Mutational analysis of a minibinder against a DUF1842 domain-containing protein

The target is a DUF1842 domain-containing protein from Betaproteobacteria.

Target sequence: MAAHTASASFTDAIYAISASLPATYDAAGYGATAMTYTTIGSVESFMAYGSKRNINKFSPIKGAVEKTKGAPDYGDGDLVVADIPADAGQIILAAAELSPNHYSMKITYSDGEVHYLDVIVAGWQMSSGKEGDTMKRTANLGICKKPVIVAAP

Starting binder sequence: SNRLVLIIDKDGNAILKPPGQPPVRMKLKPEQRFFSPSRRRMIAESKGNPRLRIREEDGYFIIEVRPDN

Here is the predicted structure of the unmutated complex.
């Protein structure tokens, strides 16, 4: 049974980051031994991602609005963690924010399905803390290529 | 080496050495030179993590990260 069916949490996946880029943007490239991934500890939430196309609209003087499909956009959003200063994955996220380079992510879901993402890290921000709350960090991510999905074995 | 290395000097000049890629040089803004928590705390906490070596040496702040594999 999937562990998340007993809770409202979406954090039963394993999130890992690599400063390496795949030789090819497919399962073989992302999964190659040259790709060195580091687990990101204490992930609280992760953005929605996937293929979406903008809808271009044209409104003629008469008649219904006309619509065409725009370019794909794979999503921008947040990765939220509980702040752990000596967590190796969180250190790589902080370093990625300092760099203009793309990074690779590997997300392993509890059923064994794996998603690979090409990302940029555009922020590494401390969340507003309330007294009694754990300190949190937010990485602002841009997903730059179509996610690659590898079915569970 | 499959380690990621980040080296920051006293003036905020930084070198990021991703594994298997060319180094990236950058100049950190003053607000980017302070990690939260402090560098001293990061150094102390890293001693319990075999994937990390974090130190200050001759005015350089040096972070090394070993990947999972």
């Amino acid at each position: 049974m999937a562990a998340h069916t007993a809770s409202a949490s979406f954090t039963d996946a394993i999130y890992a980051i690599s400063a390496s880029l795949p030789a090819t943007y497919d399962a073989a490239g992302y999964g190659a031994t040259a790709m060195t991934y580091t687990t990101i500890g204490s992930v609280e939430s992760f953005m929605a991602y996937g293929s979406k196309r903008n809808i271009n609209k044209f409104s003629p003087i008469k008649g219904a609005v006309e619509k065409t499909k725009g370019a794909p956009d794979y999503g921008d959003g947040d990765l939220v963690v509980a702040d752990i200063p000596a967590d190796a994955g969180q250190i790589i996220l902080a370093a990625a924010e300092l760099s203009p380079n793309h990074y690779s992510m590997k997300i392993t879901y509890s059923d064994g399905e794996v998603h690979y993402l090409d990302v940029i890290v555009a922020g590494w921000q401390m969340s507003s803390g309330k007294e009694g709350d754990t300190m949190k960090r937010t990485a602002n991510l841009g997903i730059c290529k179509k996610p690659v999905i590898v079915a569970a074995p | 080496s499959n380690r990621l290395v980040l080296i920051i000097d006293k003036d905020g000049n930084a070198i990021l050495k991703p594994p298997g890629q060319p180094p990236v040089r950058m100049k950190l803004k003053p607000e980017q030179r302070f990690f939260s928590p402090s560098r001293r705390r990061m150094i102390a906490e890293s001693k319990g993590n075999p994937r990390l070596r974090i130190r200050e040496e001759d005015g350089y702040f040096i972070i090394e990260v070993r990947p999972d594999n």

All structures and effects on binding described here are computed, and none has been tested by experiment.

The first step combines L4I, in the binder's first strand, with S36I, in a loop, and the variant ranks lower than the starting design. Both mutations introduce a β-branched hydrophobic side chain. Neither design has a reliable modeled position on the target, so no contact can explain the difference. The starting design remains the current lead.

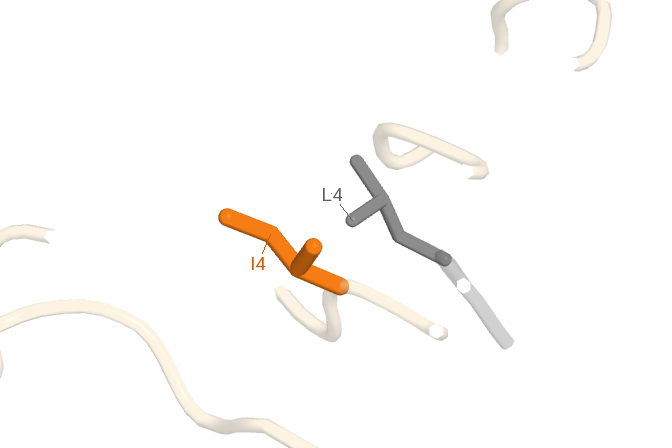
L4I, with the old binder superposed on the new pose and no target residue near enough to draw; close-ups show old side chains in gray, new ones in orange and target residues in blue. Dashes in these pictures mark polar contacts in a single prediction; only those that persist from model to model count as bonds in the text.

The second step, S36K with R66E, is predicted to bind more weakly. It adds a positive charge to a binder loop and reverses one in the fifth strand. The placement on the target is still uncertain, and the pair is discarded.

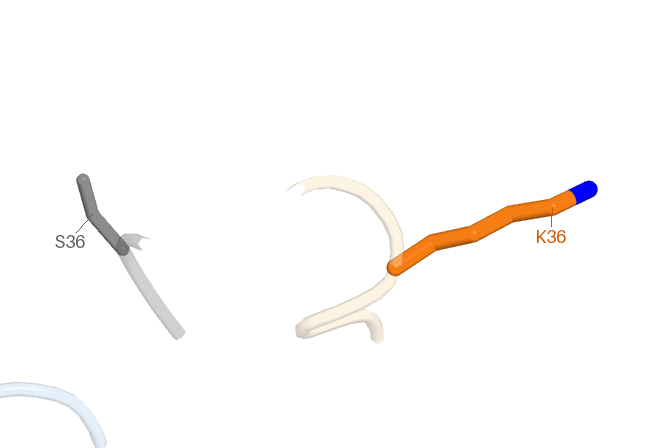
S36K, with the old binder overlaid on the new pose and no target residue within drawing range.

Q21R and Q32K together also rank lower. Two neutral loop glutamines become positively charged, but the added charge produces no dependable docking arrangement.

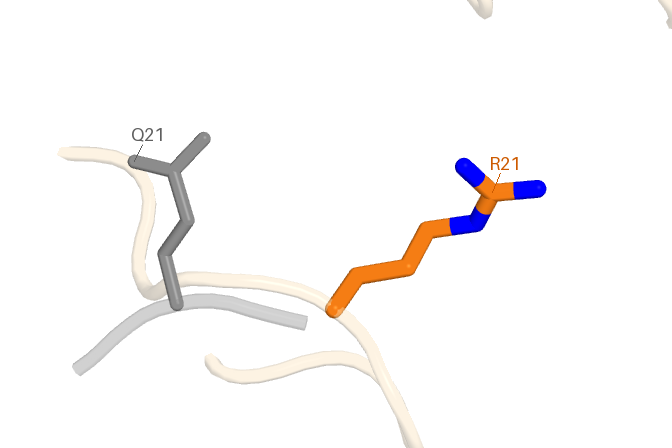
Q21R after superposing the old binder on the new pose, with no target residue close enough to show.

R3E alone leaves the ranking essentially unchanged. This charge reversal in the first strand does not settle the binder on the target, and it is not adopted at this step.

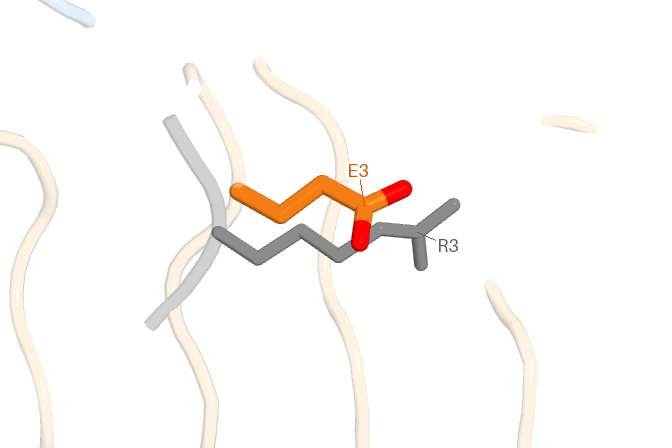
R3E, with no target residue near enough to appear.

The next step combines P18H, V65D, R66Q and N69Q, and predicted binding weakens. It replaces a proline in the second strand and makes the fifth strand more acidic, at the cost of a hydrophobic valine. With no trustworthy pose, the loss cannot be traced to any one mutation.

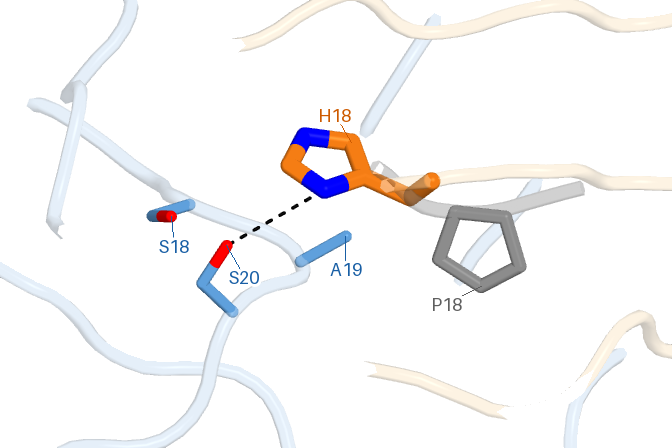
P18H, shown with target Ser18, Ala19 and Ser20.

With N49T, the design ranks below the current lead. A loop amide gives way to a branched, hydroxyl-bearing side chain, but the modeled complex is too uncertain to show why this matters.

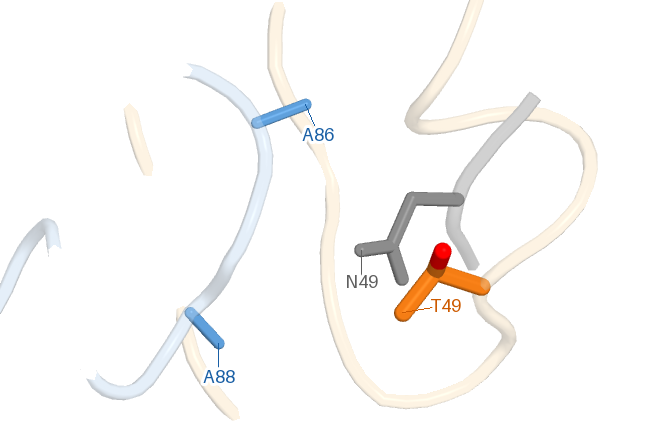
N49T, shown with target Ala86 and Ala88.

The pairing of N2A and L52K is predicted to bind more weakly. It removes an amide near the binder's N-terminus and puts a charge in place of a leucine in the fourth strand. The binding mode again remains unresolved.

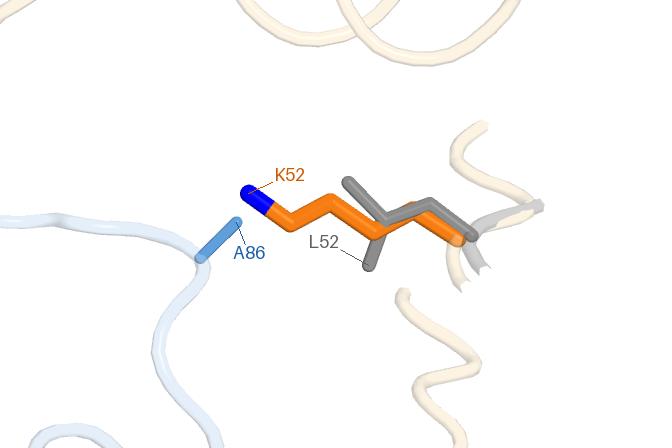
L52K and target Ala86, with the old binder overlaid on the new pose.

D68K ranks lower as well. It turns an acidic residue near the binder's C-terminus into a basic one, with no reliable contacts to interpret on either side of the change. The starting design is still the current lead.

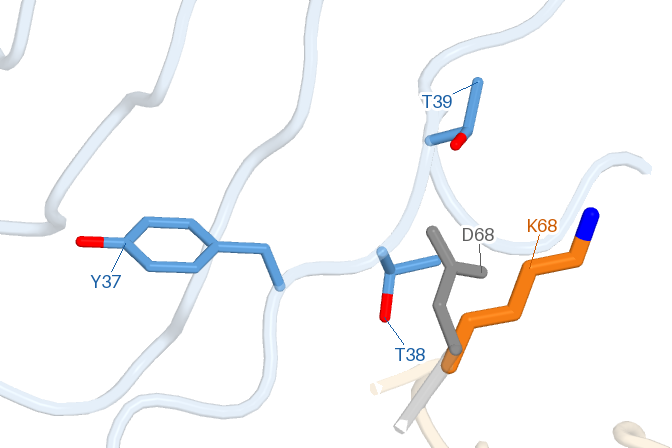
D68K, shown with target Tyr37, Thr38 and Thr39.

M42L, in the binder's first helix, is predicted to bind more tightly and becomes the current lead. The binder now takes a well-defined position, with Leu42 resting against target Pro85. Leucine is hydrophobic like methionine but less flexible, and it favors helices, so it may present a better-formed surface to the proline ring. That reading is tentative, because Met42 has no dependable pose for comparison.

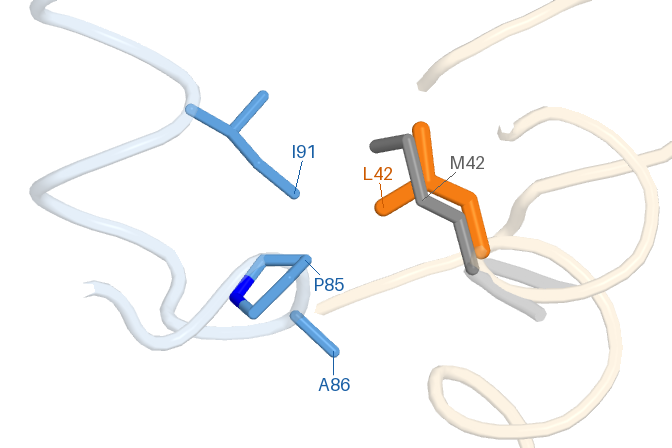
M42L, shown with target Pro85, Ala86 and Ile91.

Adding F35I and V65F makes the design rank far lower. In the current lead, binder Phe35 lies against target Leu98, and binder Val65 nestles against Ala88, Ile91 and Ile92 of a target helix. The variant loses the defined pose. Phenylalanine may be too bulky at position 65, or isoleucine may fail to replace the ring at position 35, and this step cannot separate the two. Neither mutation is kept.

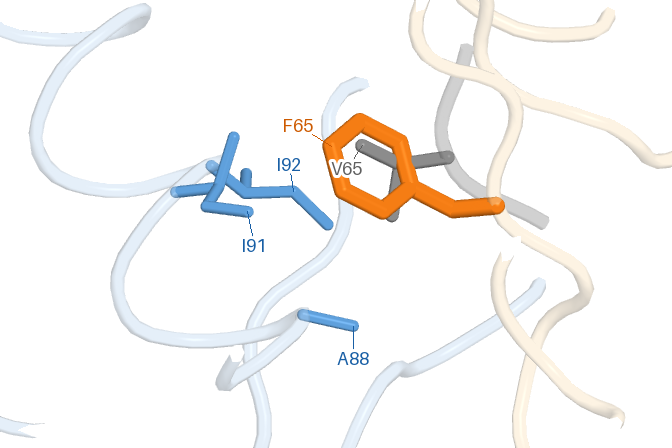
V65F, shown with target Ala88, Ile91 and Ile92.

When R3E is combined with P18E, the variant is predicted to bind much more tightly, and it takes over as the current lead. Binder Pro18 only grazes target Ala19, Asn101 and Tyr103. Glu18 forms hydrogen bonds with Ser99, Asn101 and Tyr103 and also packs against the latter two. Its carboxylate can accept bonds from these hydroxyl and amide groups, which proline's ring cannot do. Position 3 makes no consistent target contact before or after, so the contacts point toward Glu18, although P18E is not tested alone.

Elsewhere, binder Leu16, Leu28 and Leu42 gain packing with target Ser99, Leu98 and Ala86, respectively. Binder Pro19 loses a backbone hydrogen bond to target Ser20, and binder Gln21 loses contacts with target Ala19 and Leu21.

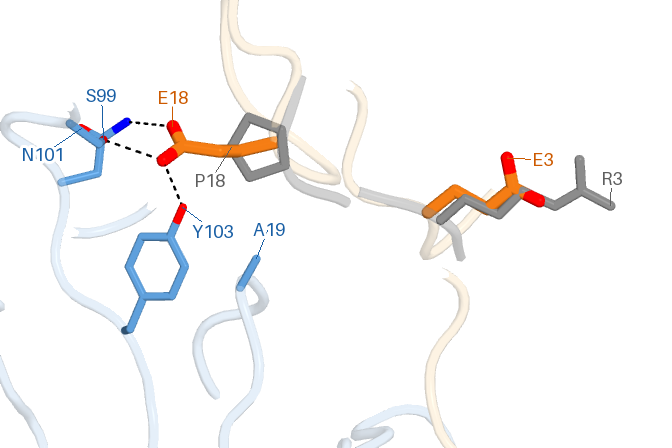
P18E and R3E, shown with target Ala19, Ser99, Asn101 and Tyr103.

The step that brings together L4I, E18D, E45V and S46L ranks far below the current lead. Before the change, binder Leu4 packs against target Ala95 and Tyr103, and Glu18 holds its hydrogen bonds, while Glu45 and Ser46 merely brush the target loop around Ala86. Afterward, the binder has no reliable placement. Aspartate is one methylene shorter than glutamate and may not reach the same partners, but the reshaped side chain at position 4 or the new hydrophobic helix residues could also be responsible. The set is dropped.

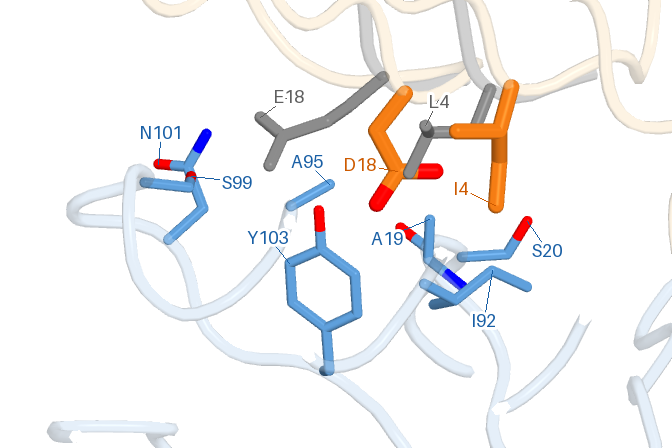
L4I and E18D, overlaid on the earlier design's pose, with target residues including Ile92, Ala95, Ser99, Asn101 and Tyr103.

P19K, V24Q, M26L and R39A together rank higher, and all four are carried forward in the current lead. Binder Pro19 packs against target Ala19, whereas Lys19 hydrogen bonds to target Thr36 and, through its backbone, to Ser20. In the third strand, Gln24 keeps the valine's packing on target Pro100 and adds a hydrogen bond to Ser99. Leu26 rests on target Leu98 as the methionine did, and position 39 has no lasting contact in either form.

Binder Glu3 now packs against target Ser18 and hydrogen bonds to it and to the backbone of Ala19, while binder Leu16 loses contact with target Ala95. The gain plausibly comes from pairing more of the target's polar groups, but no single mutation can be credited.

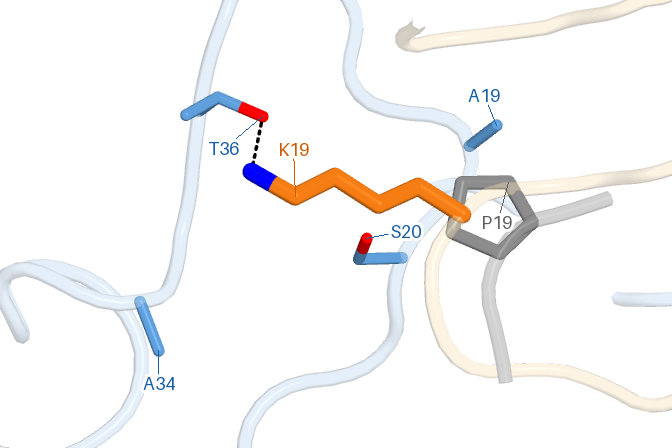
P19K, shown with target Ala19, Ser20, Ala34 and Thr36.

With E18V, predicted binding is much weaker. Valine keeps the packing against target Ala19 but loses the hydrogen bonds to Ser99, Asn101 and Tyr103, along with the packing on Asn101 and Tyr103. Binder Glu3 also loses packing against target Ser18, Ala19 and Ile92, and a new hydrogen bond from binder Arg51 to target Thr38 does not compensate. A short, nonpolar side chain appears poorly matched to this polar site, and Glu18 stays.

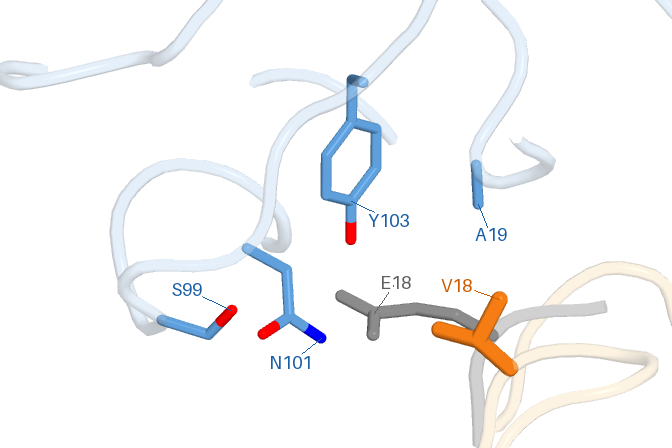
E18V, shown with target Ala19, Ser99, Asn101 and Tyr103.

E18L likewise ranks far lower. Leucine is long enough to pack against target Tyr103 as well as Ala19, yet it cannot form glutamate's hydrogen bonds. Binder Gln24 gains a bond to target Asn101, but binder Lys19 loses its bond to Thr36, and binder Glu3 and Leu16 lose packing on target Ser18 and Ser99, respectively. Taken with the valine result, this suggests that position 18 needs hydrogen bonding, for which hydrophobic bulk is no substitute.

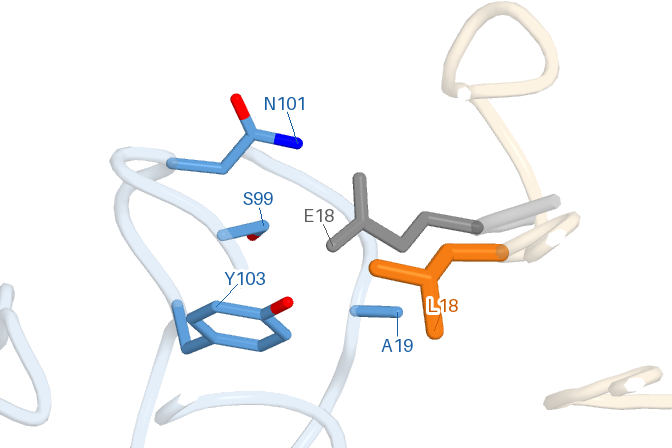
E18L, shown with target Ala19, Ser99, Asn101 and Tyr103.

The L42E variant is predicted to bind far more weakly and is not retained. Leu42 covers target Pro85 and Ala86, whereas glutamate touches only Pro85, and the binder shifts on the target. Binder Glu3 and Lys19 lose hydrogen bonds to target Thr36 and Ser20, respectively. Binder Arg33 gains packing on target Trp124 but comes close to the similarly charged Arg137. The small nonpolar side chains of Pro85 and Ala86 offer a carboxylate no partner, which may explain the displacement.

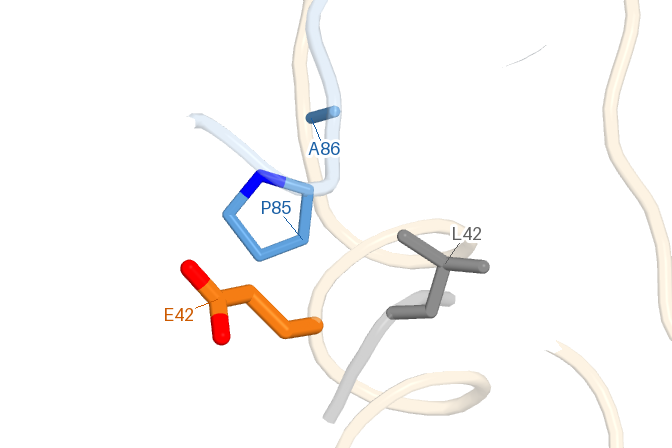
L42E, shown with target Pro85 and Ala86.

E31A makes no appreciable difference to predicted binding. This binder loop position has no persistent target contact as either glutamate or alanine, consistent with its charge being dispensable for the interface. The current lead is unchanged.

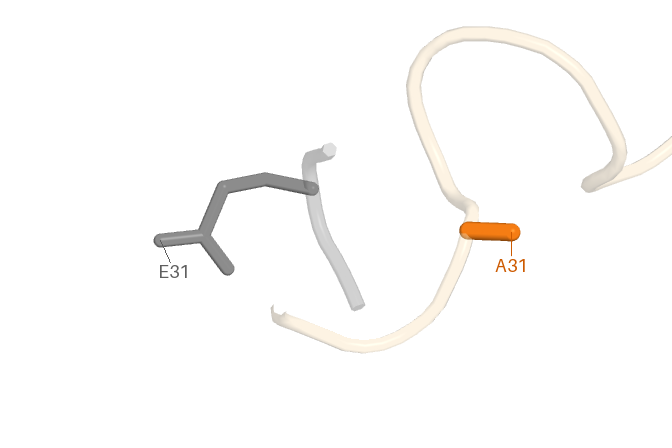
E31A, with the old binder superposed on the new pose and no target residue near enough to draw.

L4W lowers the ranking sharply. Binder Leu4 packs against target Ile92, Ala95 and Tyr103. Tryptophan keeps Ile92 and Ala95, reaches Ile91 and exchanges packing on Tyr103 for a hydrogen bond. Next to it, however, binder Glu3 loses its contacts with target Ser18 and its bond to the Ala19 backbone. Binder Arg33 gains a salt bridge with target Asp83 but again approaches Arg137. The large indole seems to fit only by disturbing neighboring interactions, and Leu4 is kept.

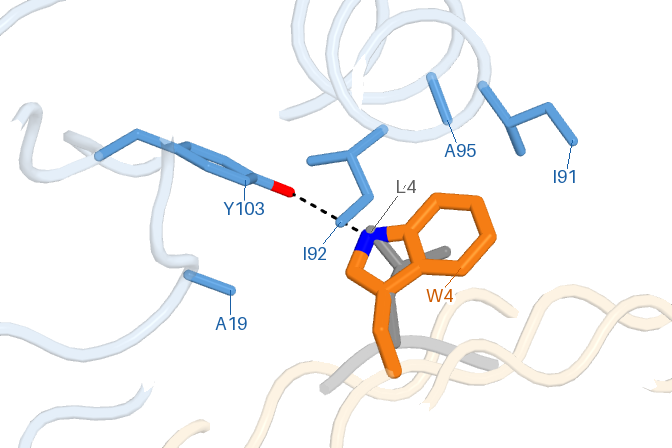
L4W, shown with target Ala19, Ile91, Ile92, Ala95 and Tyr103.

The combination of E3D, F34K, R40F and P67A is predicted to bind much more weakly, and the current lead stands. Asp3 retains the bonds to target Ser18 and the Ala19 backbone and adds bonds to Ser20, but loses the Thr36 bond and the packing on Ser18 and Ile92. Lys34 gives up phenylalanine's contact with target Ala94, and Ala67 only skims the Thr36 on which proline rested. Position 40 makes no stable contact either way. Binder Lys19 also trades its bonds to target Ser20 and Thr36 for one to the Ala34 backbone. These losses may add up, but their individual shares are unknown.

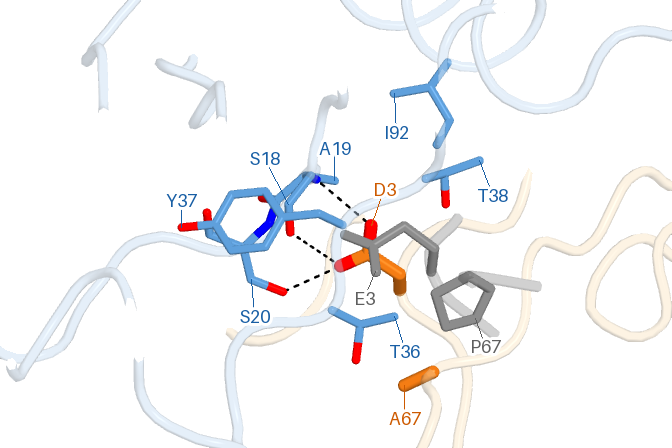
E3D and P67A, shown with target residues including Ser18, Ala19, Ser20, Thr36 and Ile92.

The best design overall carries R3E, P18E, P19K, V24Q, M26L, R39A and M42L. It has a confidently modeled interface and is predicted to bind far more tightly than the starting design.

Final binder sequence: SNELVLIIDKDGNAILKEKGQPPQRLKLKPEQRFFSPSARRLIAESKGNPRLRIREEDGYFIIEVRPDN

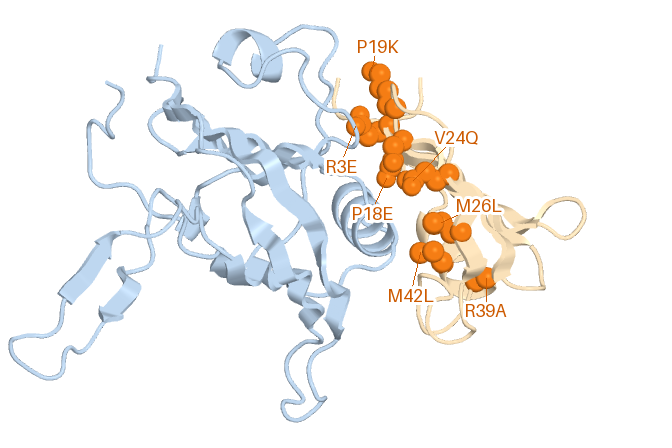
The whole final complex, with the target in pale blue, the binder in pale orange and side chains that differ from the start as orange spheres.

The predictions favor a binder that covers the target's hydrophobic helix and neighboring loop while pairing the polar groups around them. The best-supported choices are Glu18, hydrogen bonding to target Ser99, Asn101 and Tyr103; Leu42, against target Pro85 and Ala86; and Leu4, against target Ile92, Ala95 and Tyr103. Binder Leu26, Leu28, Phe34, Leu52 and Val65 extend the nonpolar surface over target Ala88 to Leu98. Long polar side chains suit the margins, where binder Glu3 and Lys19 engage target Ser18 to Ser20 and Thr36, and binder Gln24 reaches target Ser99. Binder Asn49 bonds to the target Ala86 backbone, and binder Asp68 pairs with target Tyr37 and Thr39. These other roles rest mainly on modeled contacts and grouped mutations.

The predictions disfavor nonpolar side chains at binder position 18, an acidic one at position 42 and a bulky aromatic one at position 4. Less certainly, they argue against shortening Glu3 or Glu18, enlarging Val65, or removing the rings of Phe34, Phe35 and Pro67.